The target is a NUMOD4 domain-containing protein from Klebsiella oxytoca.

Target sequence: MTDEIWLEIEGFEGRYEISNFGRVRSVGRFVNMMRRNGIIGKKWKKEKILKTHTWGAPYPGIVLLSDDMKRHRKAIHQLVAKAFLPNPMGYLIVDHIDSNSHNARVDNLRWCTAGQNIEFAYQSGNRKLGKEHHFAKLPRNESGFCQKE

Starting nanobody, numbered sequentially along the chain: QVQLVETGGGLVQAGGSLRLSCAASGRTVSDLNIAWFRQAPGTEREFVALILFIGVTKYADSVKGRFVISRDNDKNMAYLQMNSLKSEDTAIYYCGASESTDISRYKRTSRYDYWGQGTQVTVSS

Structure prediction before any mutation:
Amino acid sequence: MTDEIWLEIEGFEGRYEISNFGRVRSVGRFVNMMRRNGIIGKKWKKEKILKTHTWGAPYPGIVLLSDDMKRHRKAIHQLVAKAFLPNPMGYLIVDHIDSNSHNARVDNLRWCTAGQNIEFAYQSGNRKLGKEHHFAKLPRNESGFCQKE
Amino acid sequence: QVQLVETGGGLVQAGGSLRLSCAASGRTVSDLNIAWFRQAPGTEREFVALILFIGVTKYADSVKGRFVISRDNDKNMAYLQMNSLKSEDTAIYYCGASESTDISRYKRTSRYDYWGQGTQVTVSS
Repeated sequence: MTDEIWLEIEGFEGRYEISNFGRVRSVGRFVNMMRRNGIIGKKWKKEKILKTHTWGAPYPGIVLLSDDMKRHRKAIHQLVAKAFLPNPMGYLIVDHIDSNSHNARVDNLRWCTAGQNIEFAYQSGNRKLGKEHHFAKLPRNESGFCQKE
Repeated sequence: QVQLVETGGGLVQAGGSLRLSCAASGRTVSDLNIAWFRQAPGTEREFVALILFIGVTKYADSVKGRFVISRDNDKNMAYLQMNSLKSEDTAIYYCGASESTDISRYKRTSRYDYWGQGTQVTVSS
């Protein structure tokens, strides 16, 4: 992976983009601005690479503002995987292949199940995950729990 | 520069399959973002599928699960496998290419600098 590529973040189109290197940028856009006299004007807000934070988690994250000004905390590796990696099985966990949770480059990420998600048998009688579940039709990797690239 | 030629179009019954091919020259397909767009009469070109040069694929919602984009670097070709075809898939299909890393708005035709001449796909009921 030699070049940085930017894609829209689902739910934040026109506001934020994610790169295959694990960087987030705000998209250049006009924003409303309250002037001293109370009149709302417009200002061009140029594109900017945003800082990430850990906030006590083992991996970097960021706060994104939706159009209704609500704050959404997002894990960087989740944003990268959702934008760049297909997920036909609907797995919920993004694994770091080199075990470095600060390395959110797309070539270091893969979709996986948590052990308890595959082991649905311990959750009240759902034993179909194996042979009858859609997961059973994907090639098993060496770990047995991750999508094959 | 980059030249693209589409082949594989034709007439097919609803429910059938076709595979479109996009032959590239001037650059290797492994260095290109390759997309398929389609255009029905009286409409603008609409996005169908994309394969980024890094191998990431994207699909329009209307074709997810039915169409598969791929490429063959040895033959310098990109492909669109179209399965479970419907009458609303009838259109001229174009392959487009971009060398740019700024492809975040990949559904817009303005993001693609090179285009083929198109191939007609007609799905009969």

All structures and changes in binding described here are computer predictions, not laboratory measurements.

The first variant makes the change T101V in the nanobody's CDR3, where T101 packs against the target's D3 and I5. Here T101V lowers predicted binding, and the starting design is kept. The variant cannot be placed on the target with confidence, so its contacts are unknown. Valine has nearly the shape of threonine but a methyl in place of the hydroxyl, which suggests that a polar group is useful beside the acidic D3.

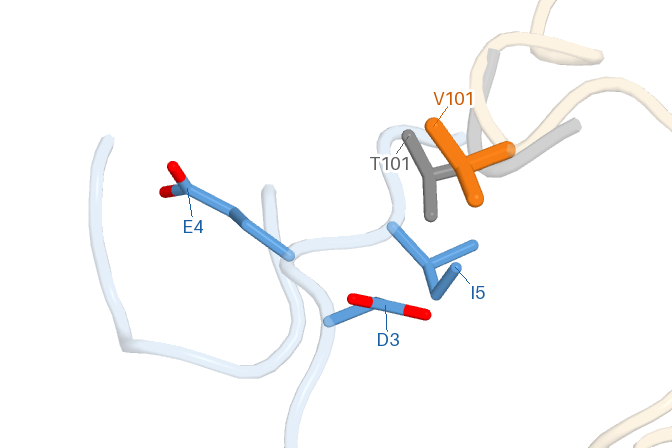
T101V beside the target's D3, E4 and I5, with the old side chain in gray, the new one in orange and target residues in blue. Here and below, any dashes link polar atoms that lie close in one sampled model; the text follows the consensus of the predictions, so the two can differ.

S104H changes another CDR3 residue. S104 forms a backbone-to-backbone hydrogen bond with the target's W6, packs against W6, L7 and E17, and also hydrogen-bonds to E17. The predicted effect on binding is a loss, and the change is dropped. No reliable pose emerges. With the backbone held so close to a target strand, there may be too little room for a histidine ring.

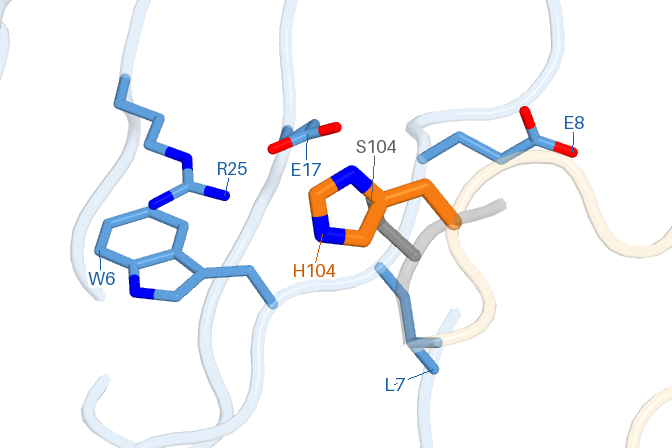
S104H with the target's W6, L7, E8, E17 and R25.

Next door, R105V replaces an arginine that only grazes the target's E8, G14 and V27. The change is predicted to destabilize the complex, so R105 stays. The binding geometry becomes uncertain, and such light contacts do not explain the loss. Arginine's positive charge may help near this acidic surface, or valine may alter the shape of the loop.

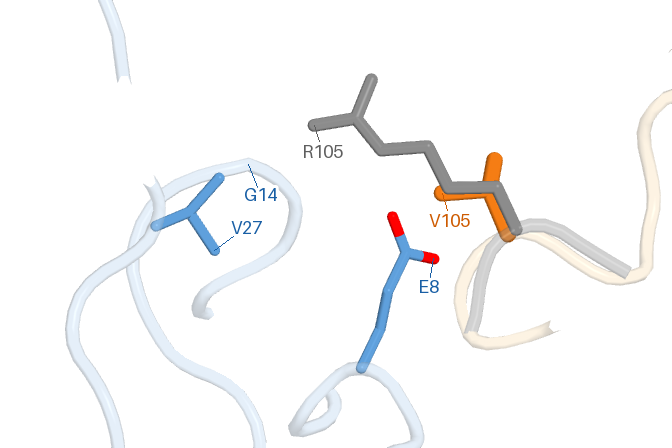
R105V with the target's E8, G14 and V27.

I103M changes a CDR3 residue that brushes the target's I5, W6 and L7. Here I103M raises predicted binding by a large margin, and the variant becomes the best design so far. M103 packs against I5 and forms a backbone hydrogen bond with W6. Its neighbors shift too: S104 trades packing on W6 for packing on E8, T101 loses its packing on D3, and the nanobody's D102 comes near the like-charged E17. Isoleucine branches right beside the backbone, whereas methionine is unbranched and flexible, which probably lets the loop settle against the target strand while the side chain reaches I5.

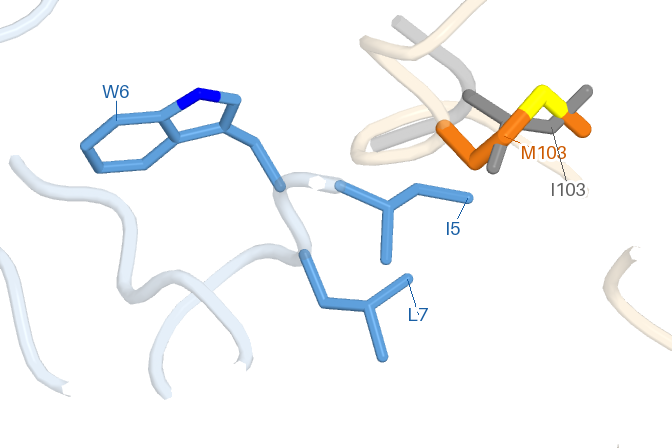
I103M with the target's I5, W6 and L7.

T101H is tried on this new background, where T101 makes a backbone hydrogen bond with the target's W6. The computed binding call is a gain, and H101 is carried forward with M103. Histidine keeps the bond to W6, packs against D3 and adds a hydrogen bond to the backbone of E4. Its ring reaches further than threonine and, unlike valine, is polar, which plausibly suits this acidic stretch.

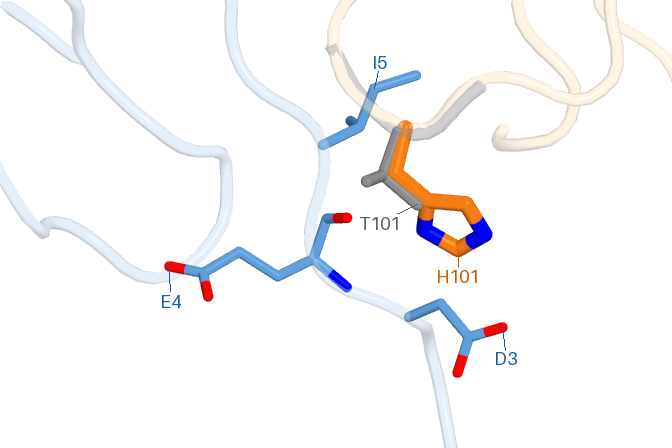
T101H with the target's D3, E4 and I5.

The next variant combines F53L and V56Y in CDR2 with S104A and R111L in CDR3. F53 packs against the target's D3 and I5, and V56 against F84. S104 bonds to the backbone of W6, packs against L7, E8 and E17, and hydrogen-bonds to E17, while R111 has no lasting target contact. Together the changes stabilize the modelled complex, and all four enter the best design so far.

L53 keeps the contacts of phenylalanine, Y56 packs against the target's L85 and V106 instead of F84, and L111 stays clear of the target. A104 retains the backbone bond and the packing but gives up the hydrogen bond to E17. Elsewhere, H101 gains packing on I5 and loses its bond to E4, the nanobody's L52 leaves L7, and D102 moves away from E17. Tyrosine's reach to a new hydrophobic patch may help, but no single change can be credited. The serine hydroxyl at 104 does appear dispensable.

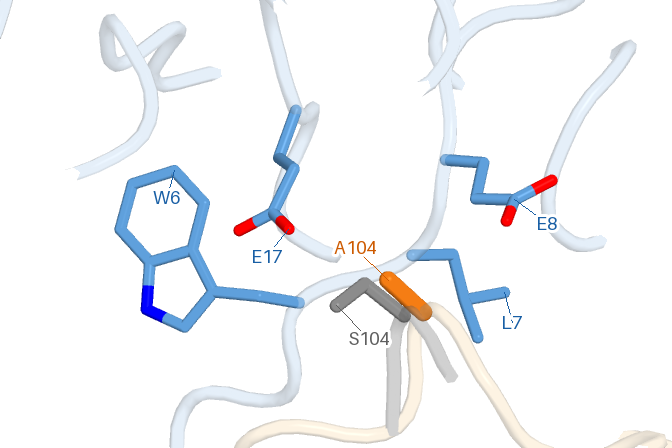
S104A with the target's W6, L7, E8 and E17.

T28A changes a CDR1 residue with no persistent contact with the target. Here T28A keeps predicted binding about steady, and it is not adopted. Alanine makes no lasting contact either, so the position probably contributes little to the interface.

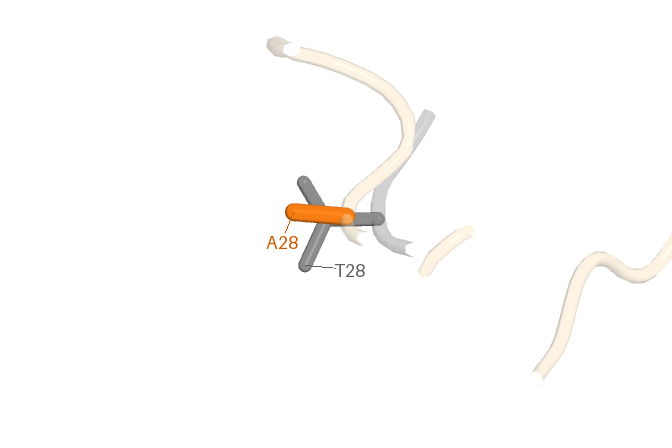
T28A, with no target residue near enough to be shown.

S100N alters a CDR3 serine that lightly touches the target's I5. The prediction is a loss of binding, so S100 is retained. Asparagine touches I5 just as lightly, while D102 again approaches E17. Direct contacts offer little explanation, but a larger residue here may disturb the loop that follows.

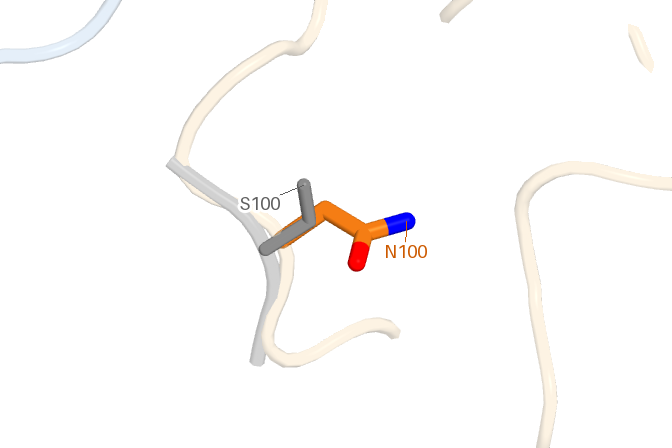
S100N, with no target residue close enough to draw.

Y56A, T57I, H101T and A104T come as a set. In CDR2, Y56 packs against the target's L85 and V106, and T57 skims F84 and P86. In CDR3, H101 packs against D3 and I5, A104 packs against L7, E8 and E17, and both bond to the backbone of W6. The set is predicted to destabilize the complex and is discarded.

A56 packs against F84 instead of L85 and V106, and I57 remains peripheral. T101 keeps the contacts of histidine, and T104 keeps those of alanine while adding packing on W6. Losing the tyrosine's patch is a plausible cost, as is undoing the earlier gain at 101, but their shares cannot be separated.

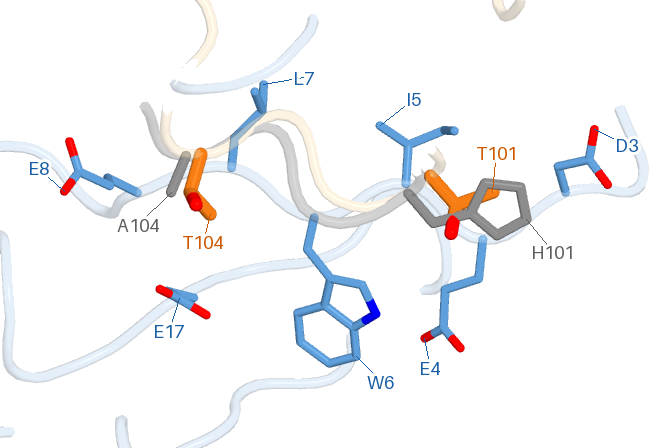
A104T and H101T with the target's D3, E4, I5, W6, L7, E8 and E17.

A104F puts an aromatic ring in place of the methyl that lies against the target's L7, E8 and E17, next to the backbone bond with W6. Here A104F sharply lowers predicted binding, and alanine stays. F104 has the same partners, and D102 moves close to E17, so the contacts alone do not account for so large a drop. As with histidine, bulk is the likely problem, and a nonpolar ring is also a poor match for the glutamates around it.

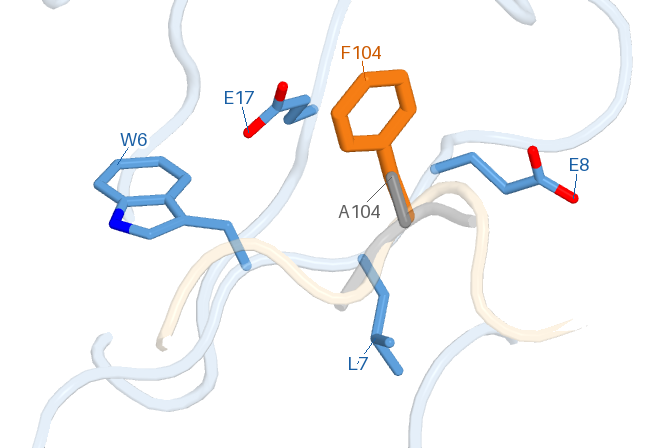
A104F with the target's W6, L7, E8 and E17.

I54W changes a CDR2 residue that packs among the target's D3, I5, N20 and F84. The predicted binding call is a large loss, and I54 is kept. The variant has no dependable pose. Isoleucine already touches both the target's N-terminal loop and the helix carrying F84, and tryptophan is probably too big for the space between them.

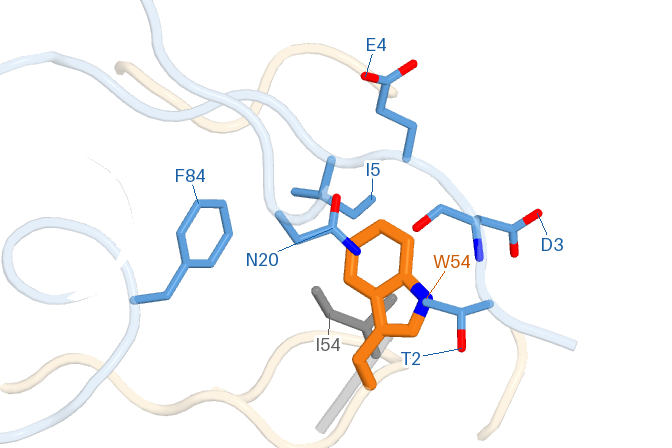
I54W, overlaid on the earlier design's pose, with the target's T2, D3, E4, I5, N20 and F84.

Another variant joins L52I, Y56L and K58G in CDR2 with Y106S in CDR3. L52 packs against the target's I5 and F84, and Y56 against L85 and V106. K58 hydrogen-bonds to the backbone of A83, and the nanobody's Y106 rests on L7. The combination strongly destabilizes the modelled complex, and none of it is kept. Its position on the target is uncertain. Removing the lysine side chain and both tyrosine rings probably costs several supports at once, though no one change can be blamed.

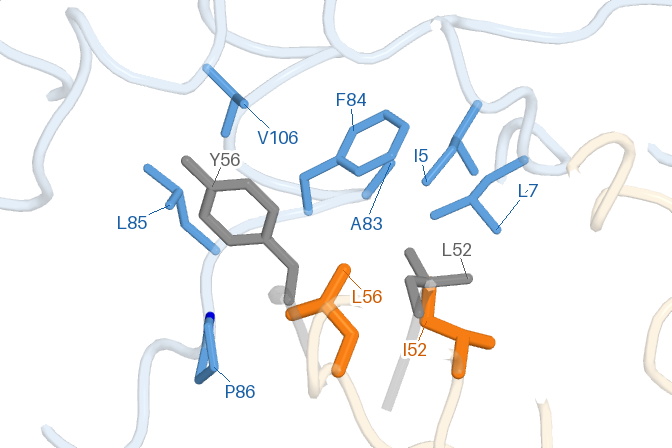
Y56L and L52I with the target's I5, L7, A83, F84, L85, P86 and V106.

I54M, T57F, H101F and A104M are then made together. I54 sits among the target's D3, I5, N20 and F84, and T57 lies at the edge of F84 and P86. H101 packs against D3 and I5, and A104 against L7, E8 and E17, each with a backbone bond to W6. Here the changes greatly lower predicted binding, leaving the best design so far unchanged. No trustworthy pose is found. A nonpolar residue at 101 and a large one at 104 echo earlier losses, but the CDR2 changes could matter as much.

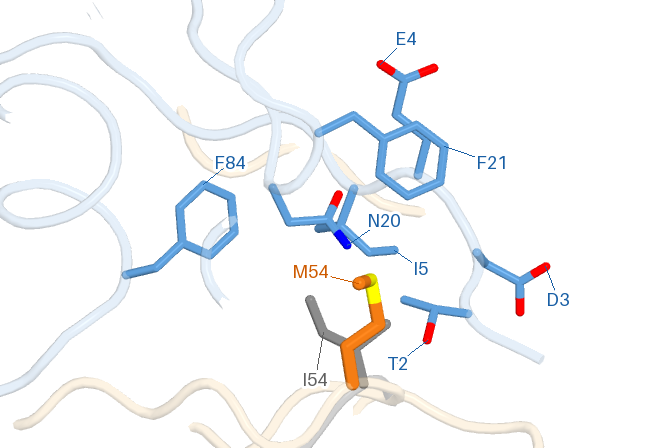
I54M, overlaid on the earlier design's pose, with the target's T2, D3, E4, I5, N20, F21 and F84.

A104M is also tried alone, replacing the alanine that bonds to the target's W6 and packs against L7, E8 and E17. The computed result is a loss of binding, milder than for the preceding combination, and A104 remains. M104 keeps the backbone bond and the contacts with E8 and E17 but exchanges L7 for V27, while D102 nears E17. Even a flexible side chain seems too long here, although the same residue helps at 103.

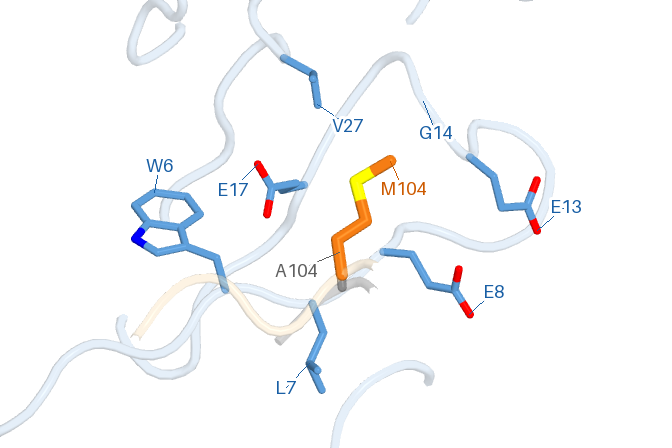
A104M with the target's W6, L7, E8, E13, G14, E17 and V27.

S100I places a branched hydrophobic residue where serine just brushes the target's I5. The change is predicted to destabilize the complex severely, and it is not kept. I100 makes no lasting target contact, yet CDR2 rearranges: L52 loses I5 and F84, L53 loses D3, Y56 gains F84 and K58 gains L7. The nanobody's D61 also comes near the target's like-charged E10. Together with S100N, this suggests that a small residue at 100 helps the loops sit properly on the target.

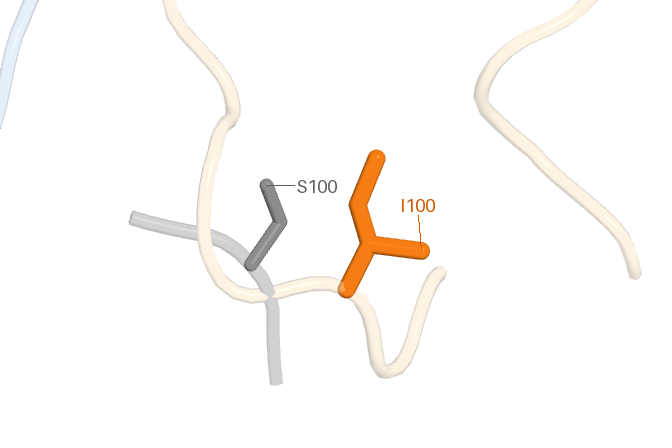
S100I, with no target residue within drawing range.

The best design overall carries F53L, V56Y, T101H, I103M, S104A and R111L. It is predicted to bind far better than the starting nanobody, with a confidently modelled interface.

Final sequence: QVQLVETGGGLVQAGGSLRLSCAASGRTVSDLNIAWFRQAPGTEREFVALILLIGYTKYADSVKGRFVISRDNDKNMAYLQMNSLKSEDTAIYYCGASESHDMARYKRTSLYDYWGQGTQVTVSS

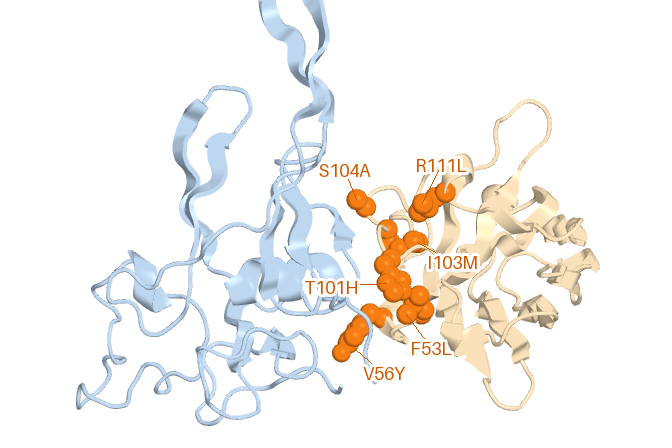
The whole final complex, with the target in pale blue, the nanobody in pale orange and the side chains that differ from the start as orange spheres.

Against this target, the predictions favor a CDR3 that lies along the strand at W6, with backbone hydrogen bonds from nanobody positions 101, 103 and 104. They favor a polar histidine at 101 beside the target's D3, a flexible methionine at 103 against I5, and a small alanine or serine at 104. The nanobody's D102 forms a salt bridge with the target's R25 and its Y106 covers L7, though neither is tested alone. Serine at 100 and arginine at 105 are worth keeping despite their faint contacts.

In CDR2, the favored design uses aliphatic side chains at 52, 53 and 54 to pack around the target's I5, with 52 and 54 also reaching F84. Y56 lies on the target's L85 and V106, and K58 bonds to the backbone of A83. Apart from 54, these positions are changed only in combinations, so their individual preferences are less certain. The predictions disfavor larger residues at 100 and 104, tryptophan at 54, valine at 101 or 105, and stripping away several outer contacts at once.